Minibinder edits against a Ktedonobacteria AsnC family regulator

The target was an AsnC family transcriptional regulator from Ktedonobacteria.

Target sequence: MLDNIDRMLLTLLKEDAKRKYSELGEVVHLSPPAVHERVKKLERAGVIRKYTVEIDREALGLVLQAFVRIHISRIPCEEVARVLQTFPEVVECFSSAGEESMLIKVQTSSPLLLEELLNHIRQIAGVVRAQTSIILTTHFQRDNIVIDA

Starting binder sequence: GEAEELAREFPGGPVVVTHDWNERRETFTVKLYRRDPATGRYEQVYEARADLRRARSEGEAAAILADYRRKHRAVLDAVYEKYLLR

Modelled complex:
């Protein structure tokens, strides 16, 4: 479904979402209206899910990160995930096959707030164990990449 | 062990702090590991544990938990101040 023009547009927009359709058109050899129509098609299809900004965590005071491995019993992980989603401190949430456990990444601004969050997590129905590790250094993070077909 | 496994997941720091809560055992444990610069291994340098099954009353259980929470918070504060605010 995605052709080479679509893939190039996605690459360019991932680099700078403020690029004008005229600039995009120069690279992909389409008029700005044609670029607009392609971008709208990608949005309607859900290939482009949303436009957002990346914010420096430290500027927000969110310097305390941790991974929390959560063990669950007698409840679907989807129910636990739904509750976890209500906590803005929980920025990533994963389940993996073969275990009744979930891995979350949390961001807070202080030890007090981390402790309070952990207390709330242990109160979630079905949560029977939680193991927390403080993240000292993030060496890198990478979003999705656009791969040539 | 546990500290080396966690350090592989979160490389680049001289300390690992773990918190383990287990509902079935009714236990809470905080451990602090420090990387020995000579060997590169993580050694446990602190542990605090609450075992609520040993409580003889609800009041004693609350006191045990409150004591644990003070110690857990102290470990987090120390790590935050020493390694994250620098």

All structures and binding outcomes described here were predicted by computer, not measured.

Mutant 1. Binder Val17 was changed to Asn, and the predicted effect was negative. In the starting design, Val17 lay in the binder's first strand and rested against target Ile134. The mutant could not be placed on the target with confidence, so its contacts were unknown. Valine is nonpolar and well suited to strands, whereas asparagine is a poorer strand former whose amide needs hydrogen-bond partners, and either difference could have mattered beside an isoleucine. The starting design was kept.

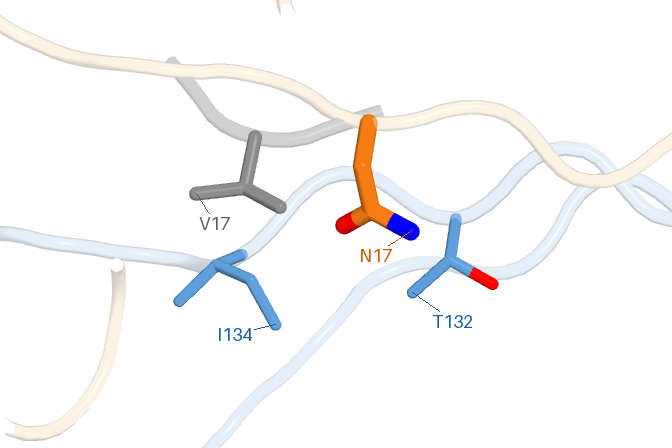
Binder Val17 to Asn near target Thr132 and Ile134, with the old side chain in gray, the new one in orange and target residues in blue. Throughout, dashed lines are the polar contacts of just the one model drawn; the description keeps to bonds found in a majority of the models.

Mutant 2. The binder edits Glu23 to Lys and Arg69 to Lys came out ahead of the starting design in the prediction. Loop residue 23 lay against target Val128 and shared a backbone hydrogen bond with it both before and after the charge reversal. Arg69, in the second helix, had held a positive charge close to target Arg122, while Lys69 made no lasting contact in this model. Binder Arg73 also gained packing against target Glu115. Relief of charge repulsion was a plausible explanation, although neither edit was tested alone. Both were carried forward.

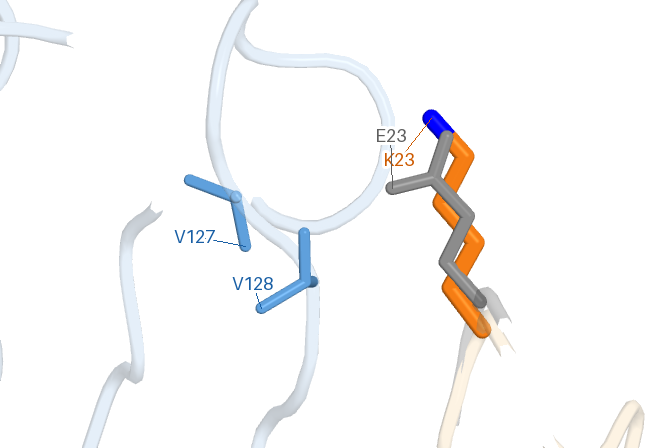
Binder Glu23 to Lys, shown with target Val127 and Val128.

Mutant 3. With binder Lys23 to Phe, Arg24 to Met and Arg86 to Asn, predicted affinity fell far below that of the best design so far. Lys23 had been bonded through its backbone to target Val128, Arg24 had grazed the same valine, and the terminal Arg86 had formed a salt bridge with target Glu58. No reliable binding arrangement emerged for the mutant. The edits removed three positive charges and put two hydrophobic side chains into a loop, but their separate costs could not be told apart. All were discarded.

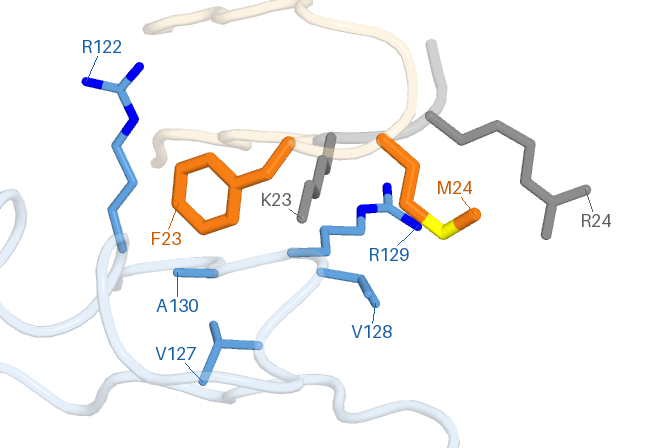
Binder Lys23 to Phe and Arg24 to Met, with target Arg122 and Val127 through Ala130.

Mutant 4. Binder Lys23 to Arg, Val79 to Gly and Leu84 to Ala scored below the best design so far. Beforehand, Lys23 had adjoined target Val128, while in the second helix Val79 had brushed target Leu136 and Leu84 had leaned on target Leu64 and Leu136. The mutant's position on the target was uncertain. Arginine preserved the charge at 23, so the helix edits seemed the likelier cause: alanine offers little surface to a pair of leucines, and glycine tends to destabilize helices. None was kept.

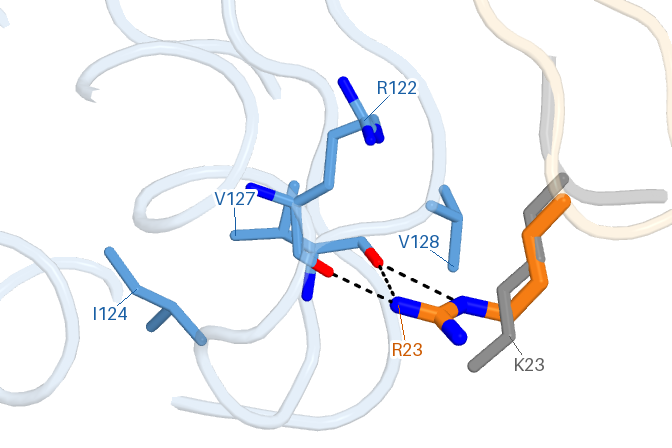
Binder Lys23 to Arg, with target Arg122, Ile124, Val127 and Val128.

Mutant 5. Binder Arg86 to Lys was predicted to be neutral. Both side chains formed a salt bridge with target Glu58, which suggested that either long, positively charged residue could serve at the end of the chain. Binder Tyr80 lost its packing against target Ser110 at no evident cost. The best design so far retained Arg86.

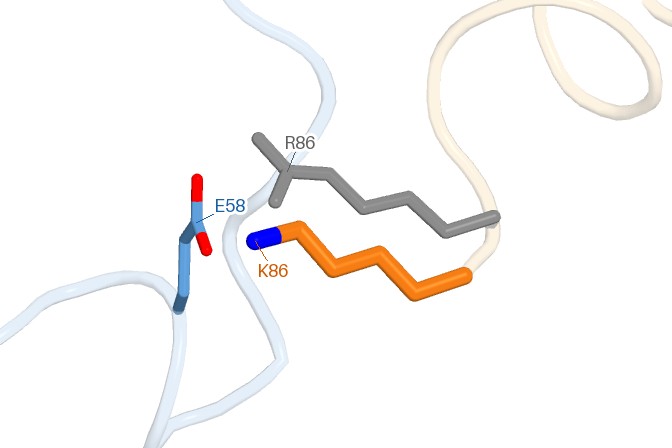
Binder Arg86 to Lys beside target Glu58.

Mutant 6. The combination of binder Lys23 to Met, Leu76 to Ala and Tyr80 to Phe was predicted to be deleterious. Met23 preserved the backbone bond and packing with target Val128. In the second helix, Leu76 had reached target Pro111, Glu115 and Ile134, but alanine reached only Pro111. Phe80 kept the ring's contacts with target Val63, Ser110 and Pro111 and added Leu64, yet without a hydroxyl it lost the hydrogen bond to the backbone of target Ser109. Binder Leu84 no longer met Leu64, and Arg73 lost its packing with Glu115. A smaller side chain at 76 and the missing bond at 80 could each have contributed. The edits were dropped.

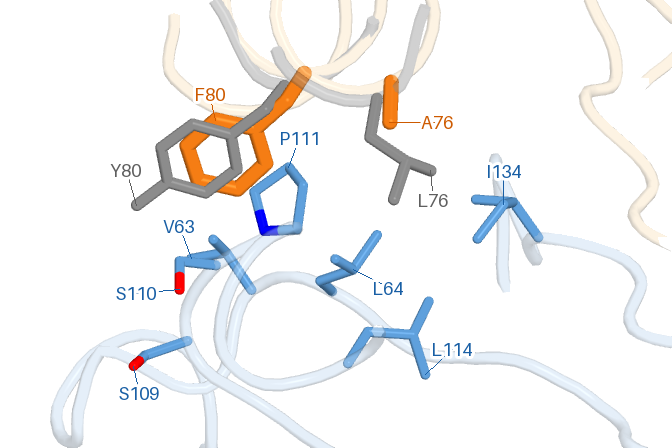
Binder Tyr80 to Phe and Leu76 to Ala, with target Val63, Leu64, Ser109, Ser110, Pro111, Leu114 and Ile134.

Mutant 7. Predicted affinity fell when binder Trp21 was changed to Phe. From the first strand, the tryptophan had spread across target Arg122, Val127, Val128, Arg129 and Ala130. Phenylalanine kept most of this, along with the backbone hydrogen bond to Ala130, but lost Val128. Nearby, binder His19 gained contact with target Leu118, and Lys23 packed against Arg122 and bonded to its backbone. Farther away, binder Leu76 lost target Glu115 and Tyr80 lost Ser110. The smaller ring apparently filled the site less well than the indole, and the new contacts did not compensate. Trp21 stayed.

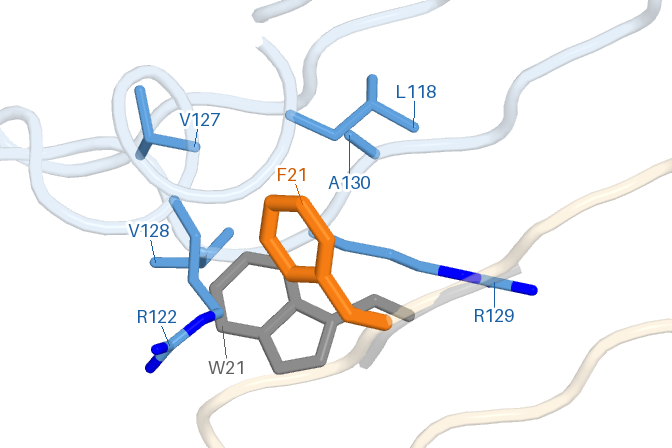
Binder Trp21 to Phe, with target Leu118, Arg122 and Val127 through Ala130.

Mutant 8. Binder Trp21 to Phe, paired with Leu84 to Ile, came out behind the best design so far in the prediction. Phe21 again missed target Val128. Ile84 touched target Val63 in place of Leu64 and Leu136. Binder His19 gained target Leu118 and Lys23 bonded to the backbones of target Arg122 and Val127, while Leu76 and Tyr80 lost the same contacts as in mutant 7. Because the edit at 21 had been unfavorable alone, this result said little about isoleucine at 84. Neither edit was adopted.

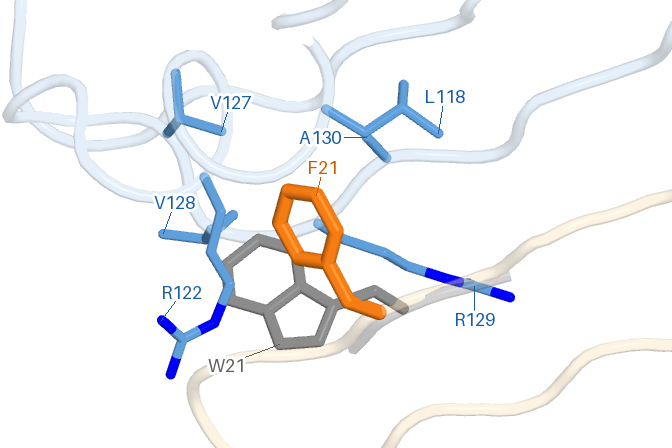
Binder Trp21 to Phe in mutant 8, with target Leu118, Arg122 and Val127 through Ala130.

Mutant 9. For binder Phe28 to Ile, Asp77 to Gln and Leu84 to Lys, the predicted effect was negative. Phe28, in the second strand, had lain against target Arg122, which isoleucine scarcely reached. Residue 77 only skimmed target Pro111 in either form. Lys84 gave up the contacts with target Leu64 and Leu136, a nonpolar patch poorly suited to a charged group. Binder Tyr80 also lost its bond to target Ser109 and its contact with Ser110, and Leu76 lost Glu115. The changes at 28 and 84 were the more likely culprits, though neither was isolated. None was carried forward.

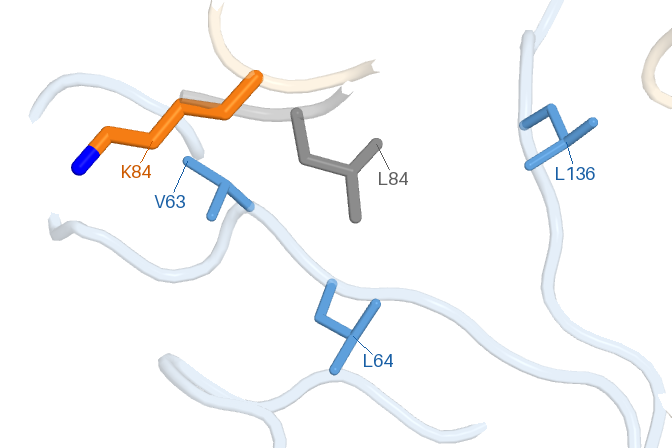
Binder Leu84 to Lys, with target Val63, Leu64 and Leu136.

Mutant 10. Binder His72 to Phe was predicted to be beneficial. This position in the second helix had made only glancing contact with target Glu115, whereas phenylalanine packed against it. Binder Arg73 and Leu76 lost their own packing with Glu115, and Tyr80 lost target Ser110. The larger, less polar ring probably gave better cover to the carbon portion of the glutamate and the neighboring helix surface. The mutant became the best design so far.

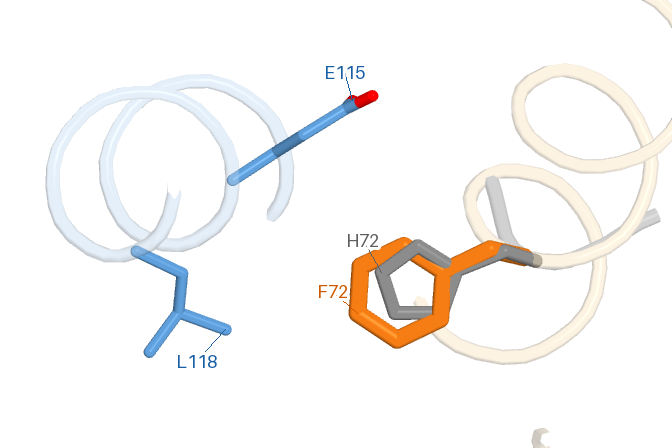
Binder His72 to Phe, with target Glu115 and Leu118.

Mutant 11. Changing binder His19 to Glu raised predicted affinity. Histidine at this first-strand position had been held by a backbone hydrogen bond with target Thr132. Glutamate kept that bond and added a salt bridge with target Arg122, so the gain most plausibly came from giving the arginine an oppositely charged partner. The salt bridge between binder Arg86 and target Glu58 disappeared, suggesting that it was dispensable. Glu19 was carried forward.

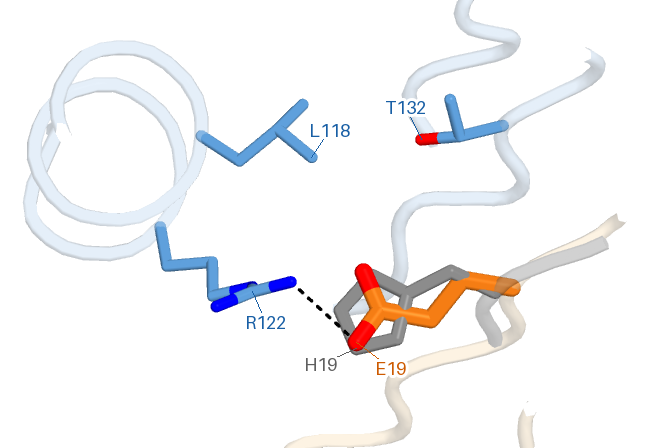
Binder His19 to Glu, with target Leu118, Arg122 and Thr132.

Mutant 12. Binder Glu19 to Leu, Asn22 to Gly and Val79 to Ala scored far below the best design so far. Glu19 had paired with target Arg122, Asn22 had lightly touched target Val128 and Arg129, and Val79 had sat at the edge of target Ile134 and Leu136. The prediction yielded no trustworthy complex. Leucine could not supply the salt bridge, glycine may have loosened the end of the first strand, and alanine offered less nonpolar surface, but the loss could not be assigned to one edit. The set was discarded.

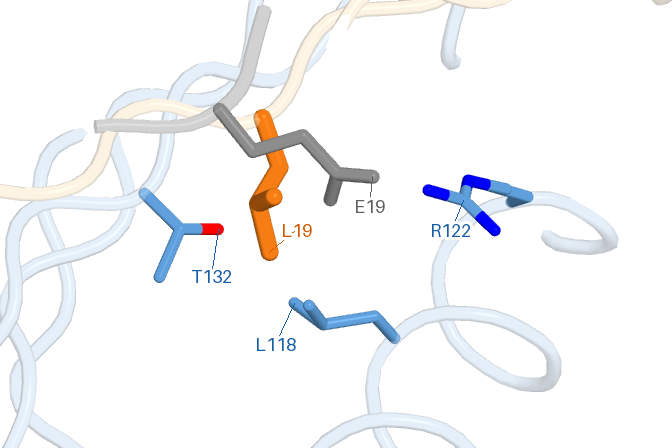
Binder Glu19 to Leu, with target Leu118, Arg122 and Thr132.

Mutant 13. Predicted affinity fell with binder Glu2 to Ile and Phe28 to Pro. Residue 2, in the first helix, stayed clear of the target in both forms. Pro28 lost the ring's contact with target Arg122, and binder Trp21 lost its packing against target Val127, Val128 and Arg129. Binder Asn22 gained contact with Arg129, and Lys23 bonded to the backbones of Arg122 and Val127. Proline lacks the backbone hydrogen used in strand pairing, so it may have distorted the second strand and unsettled the nearby tryptophan. Neither edit was kept.

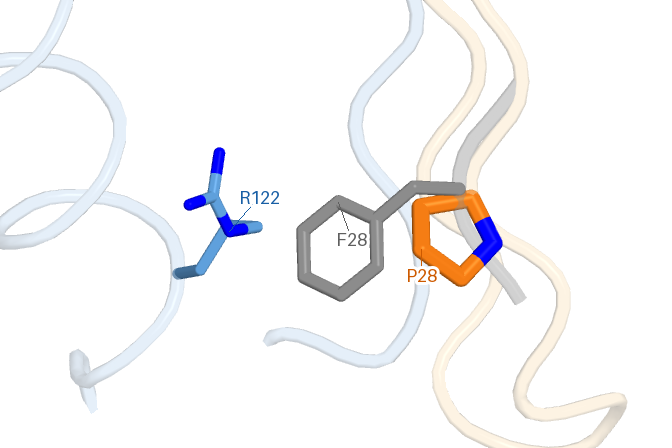
Binder Phe28 to Pro beside target Arg122.

Mutant 14. Binder Val17 to Trp with Trp21 to Asp came out far behind in the prediction. Val17 had both packed against target Ile134 and bonded to its backbone, and Trp21 had covered target Arg122 and the stretch from Val127 to Ala130. The mutant found no dependable placement. Tryptophan may have been too bulky at 17, while aspartate at 21 removed a broad surface that even phenylalanine had not fully replaced. Both edits were dropped.

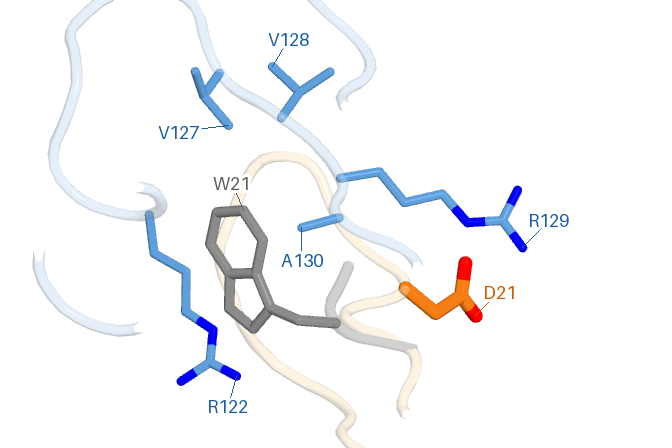
Binder Trp21 to Asp, overlaid on the earlier design's pose, with target Arg122 and Val127 through Ala130.

Mutant 15. Binder Gly13 to Ser, Phe28 to Trp and Leu84 to Ile scored above the best design so far. Gly13 had made no persistent contact, whereas serine grazed target Ile135, Leu136 and Thr137. In the same loop, binder Phe10 gained packing against Ile135 and Gly12 formed a backbone hydrogen bond to target His139. Trp28 kept an aromatic face against target Arg122. Ile84, unlike in mutant 8, held target Leu64 and Leu136 while adding Val63. Binder Asn22 gained target Arg129, although Phe72 lost Leu118 and Leu76 lost Leu114. The newly engaged loop and wider nonpolar contact could explain the gain, but no single edit could be credited. All three were carried forward.

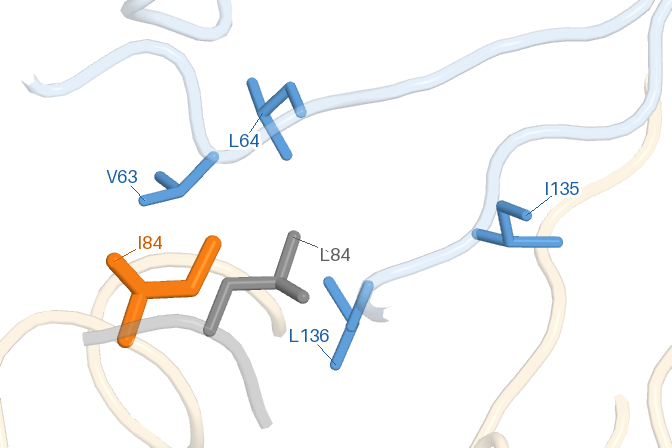
Binder Leu84 to Ile, with target Val63, Leu64, Ile135 and Leu136.

Mutant 16. The predicted effect of binder Glu19 to Gln, Asn22 to Tyr and Leu76 to Gln was strongly negative. Gln19 kept the backbone bond with target Thr132 but lost the salt bridge to Arg122. Tyr22 added a hydrogen bond to the existing contact with target Arg129. Gln76 still touched target Pro111 and Ile134, now bringing a polar amide to those nonpolar residues. Binder Thr18 gained target Ser133 and Tyr80 exchanged Leu64 for Val63, while the bonds from Gly12 to target His139 and from Lys69 to target Asn119 were lost. The missing charge at 19 and added polarity at 76 probably outweighed the gains, though their shares were unknown. The edits were not retained.

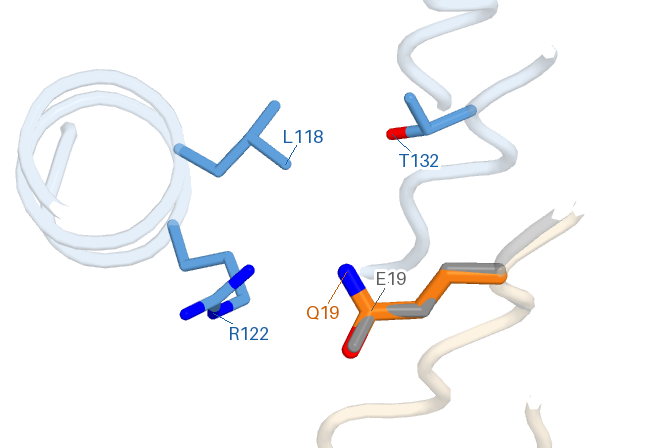
Binder Glu19 to Gln, with target Leu118, Arg122 and Thr132.

The best design overall was mutant 15, which scored far above the starting design and had a confidently predicted interface. It carried Gly13 to Ser, His19 to Glu, Glu23 to Lys, Phe28 to Trp, Arg69 to Lys, His72 to Phe and Leu84 to Ile.

Final binder sequence: GEAEELAREFPGSPVVVTEDWNKRRETWTVKLYRRDPATGRYEQVYEARADLRRARSEGEAAAILADYKRKFRAVLDAVYEKYILR

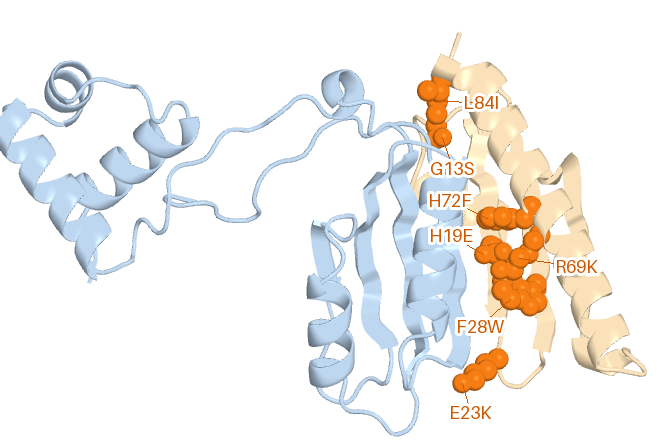
The whole final complex, with the target in pale blue, the binder in pale orange and side chains that differ from the start as orange spheres.

Against this target, the predictions favored a binder strand running alongside target Val128 to Ile134, with backbone hydrogen bonds from binder positions 17, 19, 21 and 23. They favored a compact nonpolar residue at 17, glutamate at 19 to pair with target Arg122, and tryptophan at 21, while Asp20 provided a salt bridge to target Arg129. An aromatic ring at 28 also suited Arg122. Lys69 remained near that arginine in the final model, so the repulsion there was not fully removed. At the strand's other end, binder Phe10 met target Phe67, Ser133 and Ile135.

Along the second helix, the predictions favored phenylalanine at 72 against target Glu115 and Ile134, with Arg73 forming a salt bridge to Glu115. The better-scoring designs also had leucine at 76 on target Pro111 and Ile134, tyrosine at 80 bonded to the Ser109 backbone, and a branched nonpolar residue at 84 against target Leu64 and Leu136.

The clearest things to avoid, each tested alone, were asparagine at 17 and a smaller ring at 21. Mutants with combined edits also argued, less directly, against losing the negative charge at 19, removing the ring at 28 or the hydroxyl at 80, and placing small or polar side chains at 76 or 84.